# Antibody variants against a helix-and-loop surface of DinB

The antibody Fv in this series covered a patch of helices and adjoining loops on the damage-inducible protein DinB from Bacillaceae. The surface was largely polar and rich in acidic side chains, with an arginine and some small hydrophobic areas among them.

Target sequence: MFRQMEDFVHVWERETAQTSKLLSYLSDESLSQKVAPDHFTLEKLGVHLSQAITFMMSSAGLDLAPLEEHDAYNANEIKALYEQTANGFVRVLQEQWNDEKLSETTTFFGSETTYGSILYLLLQHQTHHRGQMTVLMRQAGLTVPGMVGPSREEWAAMKG

Starting Fv: VH: QVQLVQSGAEVKKPGASVKVSCKASGYTSTTGHANWVRQAPGQGLEWMGDILMRTGDAQYDKKFQGRVTMTRDTSISTAYMELSRLRSDDTAVYYCARFYNPKGKNTLEEVWGQGTTVTVSS VL: DIQMTQSPSFLSASVGDRVTITCRASQGVKRRLAWYQQKPEKAPKRLIYAAKVLDSGVPSRFSGSGSGTEFTLTISSLQPEDFATYYCQQKFSVPATFGQGTKLEIK

Predicted structure:
Amino acid sequence: MFRQMEDFVHVWERETAQTSKLLSYLSDESLSQKVAPDHFTLEKLGVHLSQAITFMMSSAGLDLAPLEEHDAYNANEIKALYEQTANGFVRVLQEQWNDEKLSETTTFFGSETTYGSILYLLLQHQTHHRGQMTVLMRQAGLTVPGMVGPSREEWAAMKG
Amino acid sequence: QVQLVQSGAEVKKPGASVKVSCKASGYTSTTGHANWVRQAPGQGLEWMGDILMRTGDAQYDKKFQGRVTMTRDTSISTAYMELSRLRSDDTAVYYCARFYNPKGKNTLEEVWGQGTTVTVSS
Amino acid sequence: DIQMTQSPSFLSASVGDRVTITCRASQGVKRRLAWYQQKPEKAPKRLIYAAKVLDSGVPSRFSGSGSGTEFTLTISSLQPEDFATYYCQQKFSVPATFGQGTKLEIK
Repeated sequence: MFRQMEDFVHVWERETAQTSKLLSYLSDESLSQKVAPDHFTLEKLGVHLSQAITFMMSSAGLDLAPLEEHDAYNANEIKALYEQTANGFVRVLQEQWNDEKLSETTTFFGSETTYGSILYLLLQHQTHHRGQMTVLMRQAGLTVPGMVGPSREEWAAMKG
Repeated sequence: QVQLVQSGAEVKKPGASVKVSCKASGYTSTTGHANWVRQAPGQGLEWMGDILMRTGDAQYDKKFQGRVTMTRDTSISTAYMELSRLRSDDTAVYYCARFYNPKGKNTLEEVWGQGTTVTVSS
Repeated sequence: DIQMTQSPSFLSASVGDRVTITCRASQGVKRRLAWYQQKPEKAPKRLIYAAKVLDSGVPSRFSGSGSGTEFTLTISSLQPEDFATYYCQQKFSVPATFGQGTKLEIK
């Protein structure tokens, strides 16, 4: 999917800025929000964004440092962990994978793919969970900024 | 070819600040990061911190936390390191190094500036 | 912080000799280890990254090995231009610490 590292990094940095913005709207009170008993809370989803980067990309062969594990996270810690993880990932990625690496084939969780496609899958995974978070944040009464497109509030303000 | 040109030598008194610049030429991509490393006279290399050129995200050795600020101006391909409340033991050569992935090559490259001598004396 | 300890700190050798410099990390750093050469009054030059990958233009007499906590830099047949100070650096965690250096001098 990605064939040039610069293209991925460009998109990644844009996406991580959007996710960091979303996380800045979390409150400590909202972190217990979930859709039903035994489902992920906002806290778990927020931490999962960071855990998934480390897990998926270490599984793809990057030499990433493990996440510092905590029993519980407050809103500021979730945002800080994400920013540290997303930025740390880019530093390692640019040091270990070049453009030719992105076209190489590998087995990833039982499927044959390319390293460039793994990067695309990471973006999809991040966007998927971020979408889940926006729904829970609305349920918790939080303001939710636009991510891929304008929010309801932003769209209404554009129309006047 | 990528070249890093640092600002000139500085003589400072204790308590002052210094801001060292590091300008890249021959490669203007906003990807990658810039490292700052210093070397006191007769001593080894000491990593101070780095900054992602595109986002401005910086990370520092806690030894310098509160005294160091790393910034960049991507429009002129320049990274900056500012060190405040200087002490005599901050006397060193300060190097910048940029890490990047050249297009069409299977190697990763790291380029160093020429170094900037900062002397702190009363 | 991860401490990086080089051995030896000082080494005297002759042109044509095989030289091995070791670097030990106080904690595992996977393969995130680089080797640098520095000549007097010059900026360091990276020779090897990711423990064993030679940088562009580095002669094949240089090689790196290791993973985790123990790493080696080997120069298979010393040339006159190889007399310098050598540093290892871990890039695994902040701060990205250097070893104390190994000064390689002509015997």

All structures and effects on binding came from computational prediction, and none was measured. Numbering is sequential along each chain and follows no antibody scheme. Antibody residues are marked VH or VL, and unmarked residues belong to DinB. Each mutant was compared with the parent, the best design up to that point.

## 1. VH p.Thr55Asn

VH p.Thr55Asn, in CDR-H2, was expected to enhance affinity greatly. The threonine had rested against Glu13, and the asparagine kept that contact while adding a hydrogen bond to Asn87. Its amide probably reached a partner that the shorter hydroxyl side chain could not. This mutant became the parent.

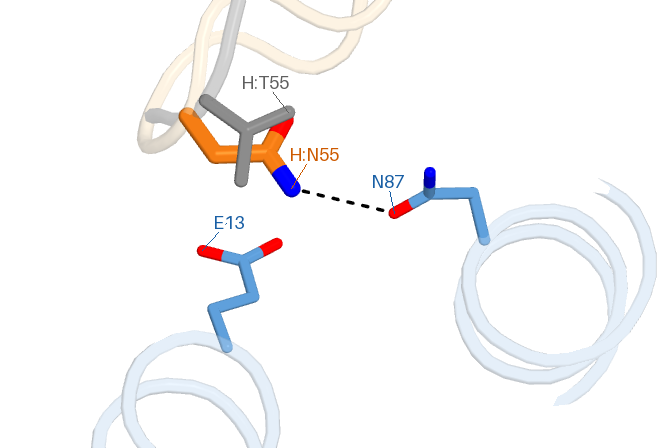
VH p.Thr55Asn is shown beside Glu13 and Asn87, with the old side chain gray, the new one orange and target residues blue. Each close-up shows one of several predicted models, with close polar atoms joined by dashes; some don't hold up in repeat predictions, and the text doesn't count them.

## 2. VH p.Gln59Phe and VL p.Phe92Leu

The calculation strongly disfavored VH p.Gln59Phe with VL p.Phe92Leu. In the parent, VH Gln59 lay against Arg91, and VL Phe92 covered the loop residues Leu64, Ala65 and Pro66. The mutant could not be placed reliably on DinB, so no new contacts were available to explain the loss.

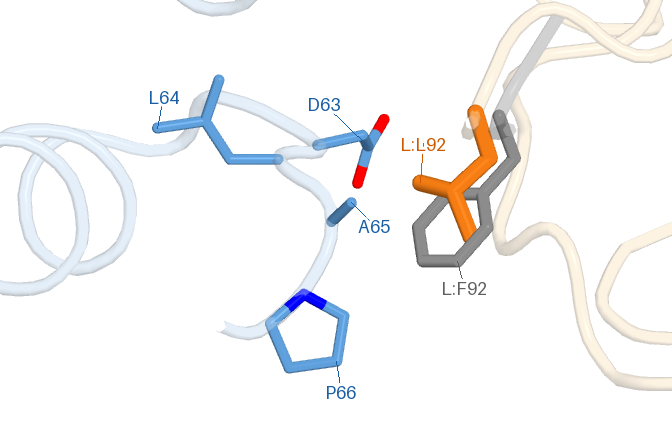
VL p.Phe92Leu is shown with target Asp63, Leu64, Ala65 and Pro66.

## 3. VH p.Leu52Ile and VL p.Arg32Tyr

Combining VH p.Leu52Ile with VL p.Arg32Tyr was computed to be highly unfavorable. VH Leu52 had packed against Asn87, Val90 and Arg91, while VL Arg32 had contacted Asp63 and Val92 and formed a salt bridge with Glu95. Altered branching or the lost positive charge may have mattered, but the modelled complex was too uncertain to tell.

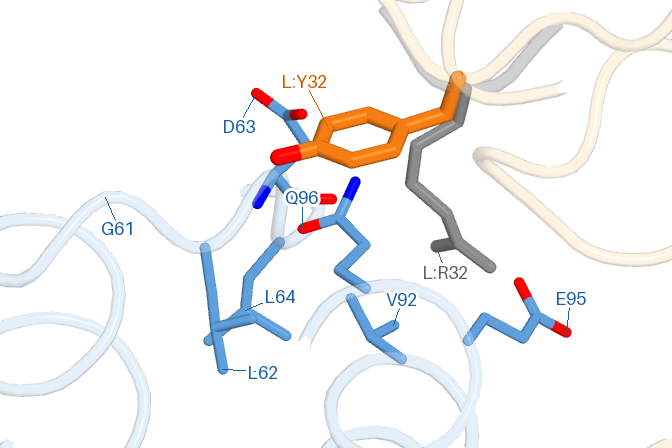
VL p.Arg32Tyr is laid onto the parent's pose near target Asp63, Val92 and Glu95.

## 4. VH p.Asn55Tyr and VL p.Lys30Arg

Together, VH p.Asn55Tyr and VL p.Lys30Arg were expected to reduce affinity sharply. The tyrosine spread over Val9, Trp12, Glu13 and Val90 and hydrogen-bonded to the target backbone, but gave up the bond to Asn87. VL Arg30 reproduced the lysine's contacts with Asp63 and the Leu64 backbone. Suspicion therefore fell on the VH change, although it was not tested alone.

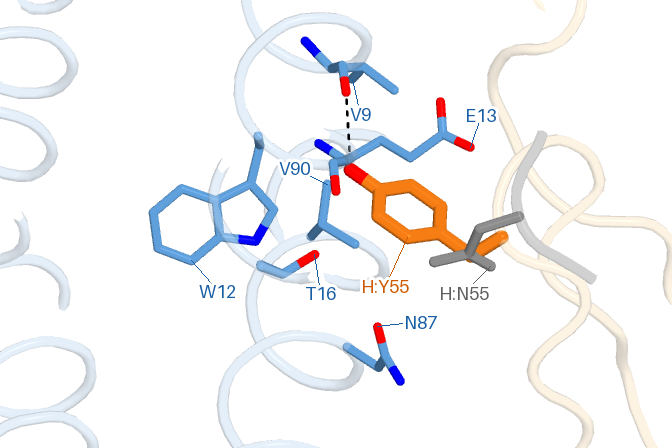
VH p.Asn55Tyr appears among target Val9, Trp12, Glu13, Asn87 and Val90.

## 5. VH p.Asn55Leu

On its own, VH p.Asn55Leu was strongly disfavored by the calculation. Leucine, similar in size to asparagine, still touched Glu13 but could not hydrogen-bond to Asn87. The threonine, tyrosine and leucine designs all lacked this bond and all fared much worse, suggesting that a well-placed polar group mattered more here than bulk.

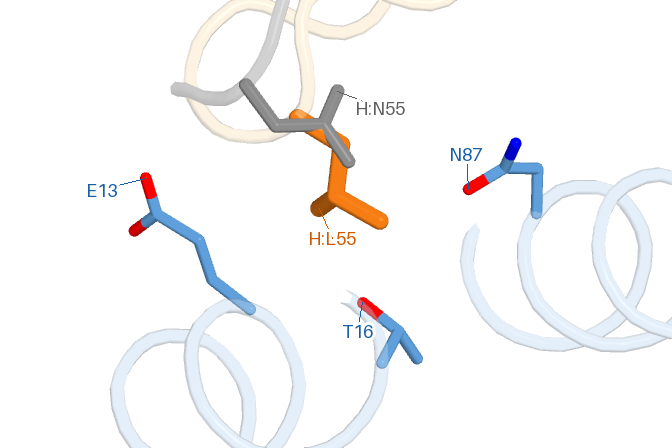
VH p.Asn55Leu is shown with target Glu13, Thr16 and Asn87.

## 6. VH p.Lys105Leu and VL p.Arg32Tyr

The pair VH p.Lys105Leu and VL p.Arg32Tyr was computed to be very unfavorable. No dependable binding geometry emerged. VH Lys105 had made no lasting contact in the parent, so the loss of the salt bridge from VL Arg32 to Glu95 seemed the likelier cause, though an effect on the shape of CDR-H3 remained possible.

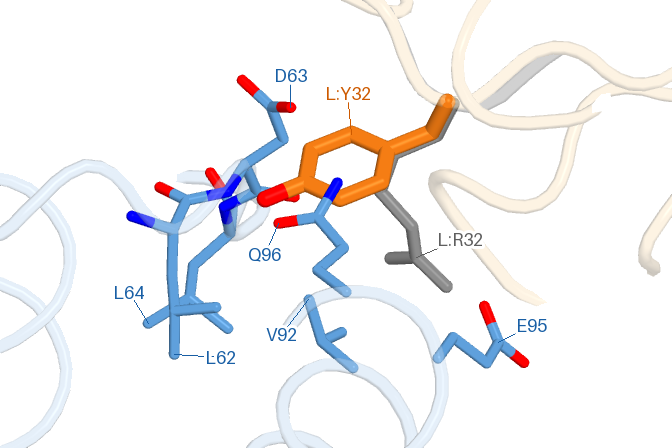
VL p.Arg32Tyr is superimposed on the parent's pose beside target Asp63, Val92, Glu95 and Gln96.

## 7. VH p.Arg54Gly

VH p.Arg54Gly was expected to leave affinity about the same, and the parent was kept. The arginine had formed salt bridges with Glu6 and Glu13 and a hydrogen bond to His10, whereas glycine only grazed Glu13. Those interactions may have barely repaid the cost of desolvating and ordering a long, charged side chain.

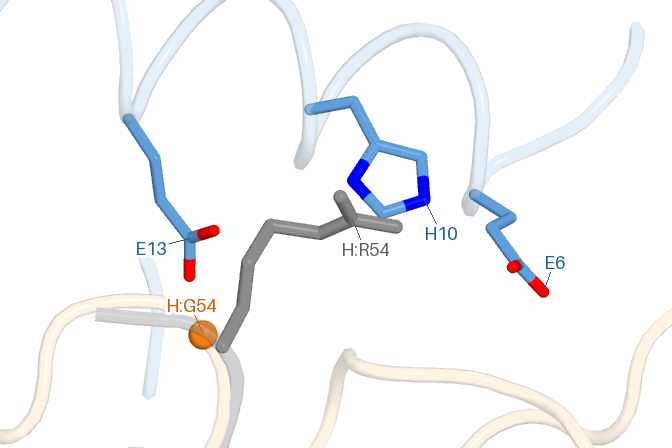
VH p.Arg54Gly is drawn with target Glu6, His10 and Glu13.

## 8. VH p.Phe99Ile and VH p.Asn106Lys

The calculation favored the CDR-H3 changes VH p.Phe99Ile and VH p.Asn106Lys, and both were carried forward. The isoleucine kept the phenylalanine's contact with Glu95 but not that with Gln94. The asparagine had hydrogen-bonded to Asn98 and Glu100, while the lysine made only a backbone hydrogen bond with Asn98.

Elsewhere, VH Thr30 gained a hydrogen bond to His10, and VH Thr31 gained one to Gln94 along with packing on His10. The benefit may thus have come from a better seating of CDR-H1, but neither change could be credited separately.

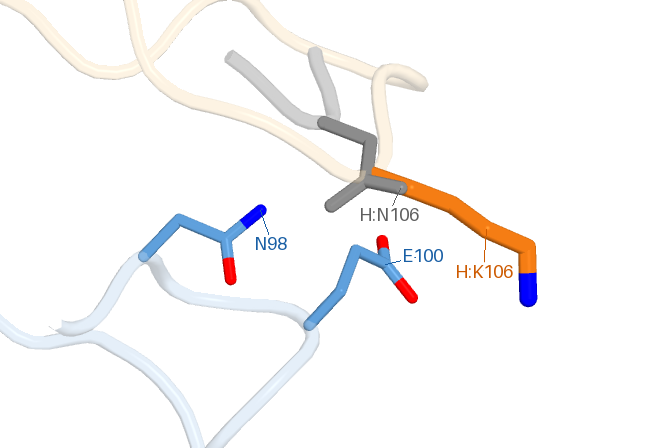
VH p.Asn106Lys is shown beside target Asn98 and Glu100.

## 9. VH p.His33Asp and VL p.Arg32Phe

A large reduction in affinity was expected from VH p.His33Asp with VL p.Arg32Phe. The histidine's hydrogen bond to Glu95 gave way to a close approach of like charges. The phenylalanine packed on Asp63, Leu64 and Val92 but could not replace the arginine's salt bridge to Glu95. Both changes plausibly made that glutamate harder to bury, and the recently gained CDR-H1 contacts also disappeared.

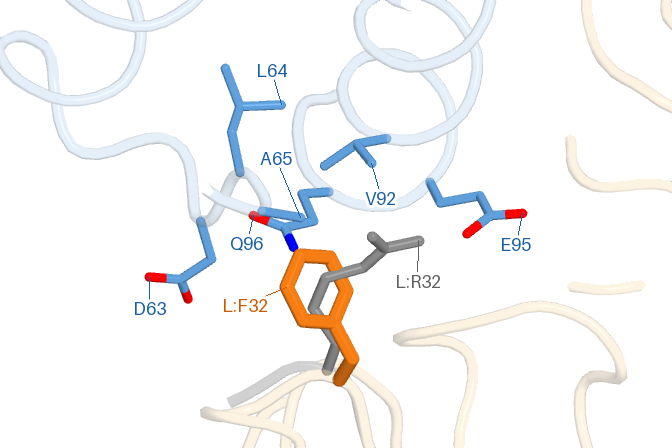
VL p.Arg32Phe appears with target Asp63, Leu64, Val92 and Glu95.

## 10. VH p.Ser29Tyr and VH p.Thr31Ser

VH p.Ser29Tyr with VH p.Thr31Ser was computed to be roughly neutral, and neither was retained. The tyrosine traded a hydrogen bond to Glu6 for packing there and a bond to Gln94. VH Ser31 still reached Val9 and Gln94 but, lacking the methyl group, no longer packed on Glu6 or His10. Gains and losses apparently balanced.

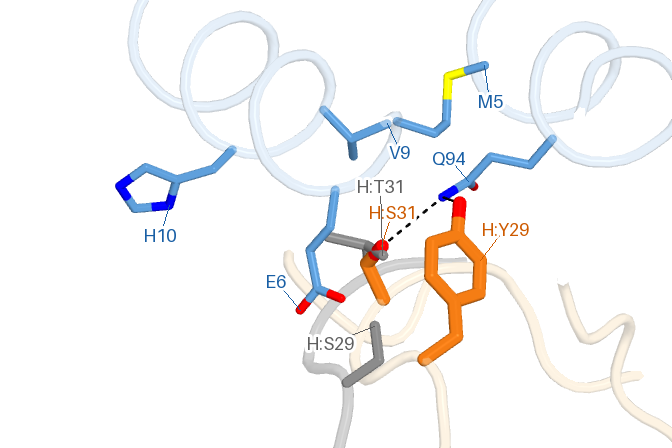
VH p.Thr31Ser and VH p.Ser29Tyr are shown with target Glu6, Val9, His10 and Gln94.

## 11. VH p.Thr31Asp and VL p.Phe92Glu

The mutant carrying VH p.Thr31Asp and VL p.Phe92Glu was disfavored by the calculation. VH Asp31 lost the hydrogen bond to Gln94 and brought its negative charge close to Glu6. VL Glu92 only brushed Asp63 and Ala65, where the phenylalanine had packed on Ala65. Added carboxylates probably suited these already acidic regions poorly.

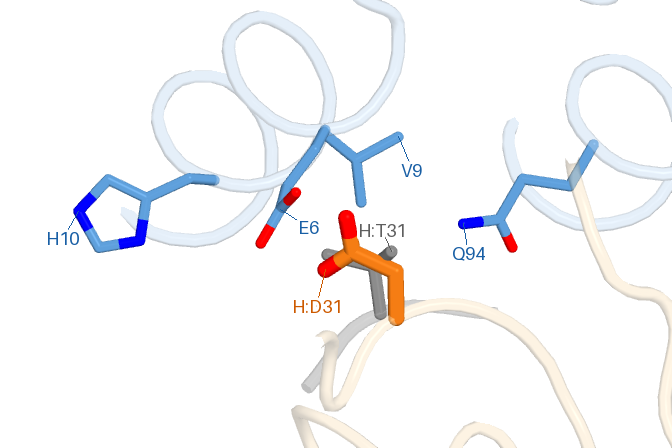
VH p.Thr31Asp is drawn near target Glu6, Val9, His10 and Gln94.

## 12. VH p.His33Pro and VH p.Arg54Gly

VH p.His33Pro with VH p.Arg54Gly was expected to enhance affinity, and this mutant became the parent. The proline gave up the histidine's bond to Glu95 and only skimmed Gln94. The glycine gave up the salt bridge to Glu13, while VH Asn55 regained packing on that residue.

The contacts did not readily explain the gain. Since the glycine alone had been neutral in an earlier parent, the proline may have helped by restraining CDR-H1, but it was never tested separately.

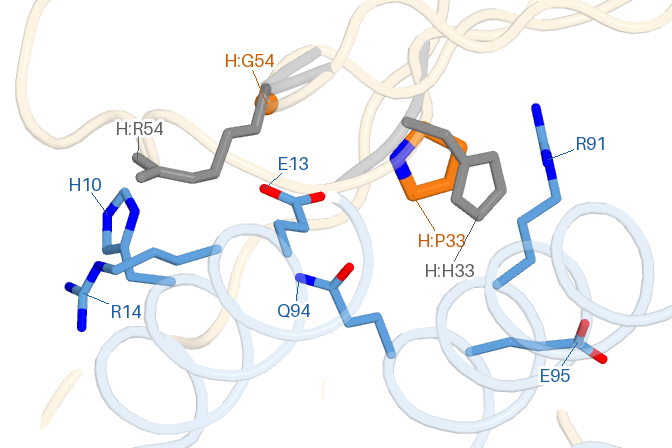
VH p.Arg54Gly and VH p.His33Pro are shown with target His10, Glu13, Gln94 and Glu95.

## 13. VH p.Leu52Glu and VL p.Arg32Met

Pairing VH p.Leu52Glu with VL p.Arg32Met was computed to be unfavorable. The glutamate hydrogen-bonded to Gln94 but abandoned the leucine's packing on Asn87, Val90 and Arg91 and approached the like-charged Glu13. The methionine kept contact with Asp63 and Val92 without the salt bridge to Glu95. VL Lys91 took over that pairing, which may have cushioned the loss.

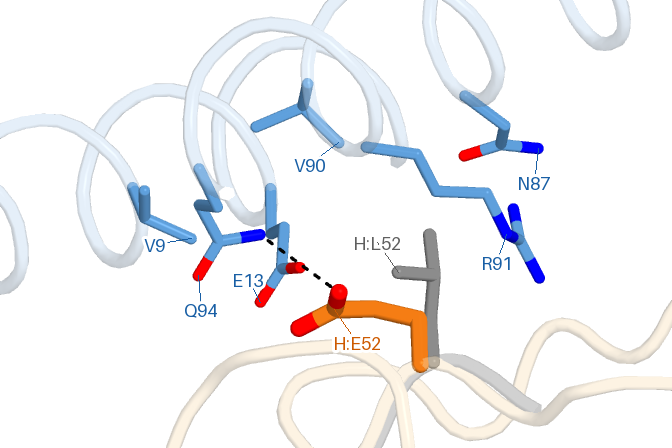
VH p.Leu52Glu appears among target Glu13, Asn87, Val90, Arg91 and Gln94.

## 14. VH p.Leu52Thr and VH p.Leu108Phe

The calculation heavily disfavored VH p.Leu52Thr with VH p.Leu108Phe. The shorter threonine lost Asn87 and Val90 and scarcely reached Arg91. The phenylalanine added Gln96 and Trp97 to existing contacts with Glu95 and Asn98, yet hydrogen bonds from other residues to Glu6, Gln94 and Asn98 were lost. A gap beneath CDR-H2, displacement by the larger ring, or both could have been responsible.

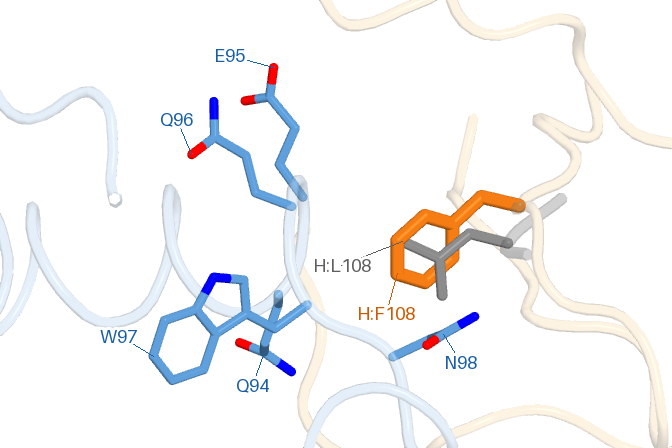
VH p.Leu108Phe is shown against target residues Gln94 through Asn98.

## 15. VH p.Tyr100Gln and VL p.Phe92Tyr

Predicted affinity was essentially unchanged by VH p.Tyr100Gln with VL p.Phe92Tyr, so the parent stayed. Neither residue at VH position 100 engaged the target consistently, and VL Tyr92 rested on Ala65 as the phenylalanine had. New contacts between VH Asn101 and Asp99 may have offset those lost between VH Thr31 and Glu6.

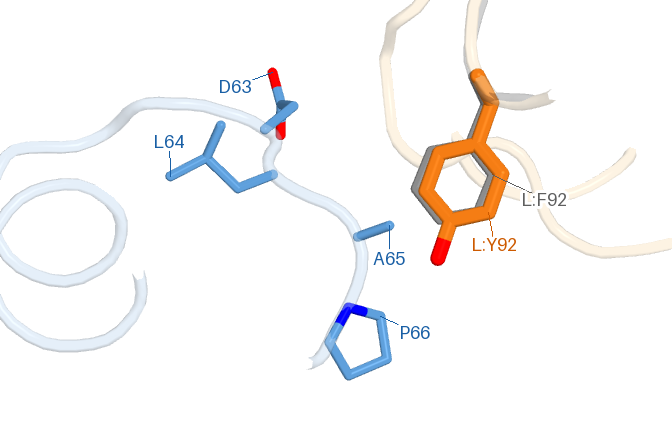
VL p.Phe92Tyr is drawn with target Asp63, Leu64, Ala65 and Pro66.

## The best design and what the predictions favored

Mutant 12 was the best overall and was expected to bind far more strongly than the starting Fv. It carried p.His33Pro, p.Arg54Gly, p.Thr55Asn, p.Phe99Ile and p.Asn106Lys, all in VH.

Final Fv: VH: QVQLVQSGAEVKKPGASVKVSCKASGYTSTTGPANWVRQAPGQGLEWMGDILMGNGDAQYDKKFQGRVTMTRDTSISTAYMELSRLRSDDTAVYYCARIYNPKGKKTLEEVWGQGTTVTVSS VL: DIQMTQSPSFLSASVGDRVTITCRASQGVKRRLAWYQQKPEKAPKRLIYAAKVLDSGVPSRFSGSGSGTEFTLTISSLQPEDFATYYCQQKFSVPATFGQGTKLEIK

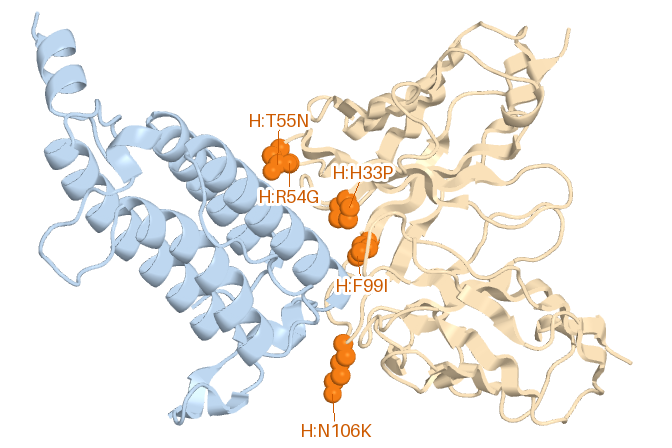
The final complex is shown with the target pale blue, the binder pale orange and the side chains that differ from the start as orange spheres.

The clearest preference was for a compact amide at VH 55, hydrogen-bonded to Asn87. The predictions also favored keeping leucine at VH 52 against Val90 and Arg91, and arginine at VL 32 paired with Glu95, although these were only replaced alongside other changes. Similarly paired evidence supported a small hydroxyl side chain at VH 31 and an aromatic ring at VL 92. VH 54 needed no side chain, and proline at VH 33, isoleucine at VH 99 and lysine at VH 106 were favored in their combinations.

The rest of the modelled interface matched charges locally. VH Asp50 and VH Asp57 paired with Arg91, and VL Arg31 with Asp63, though none of these was varied. CDR-H1 hydrogen-bonded to Glu6, His10 and Gln94, and CDR-H3 to Asn98 and Asp99.

The predictions disfavored designs that put carboxylates beside Glu6, Glu13 or Glu95, and those in which a larger ring at VH 55 or VH 108 gained packing while existing hydrogen bonds were lost.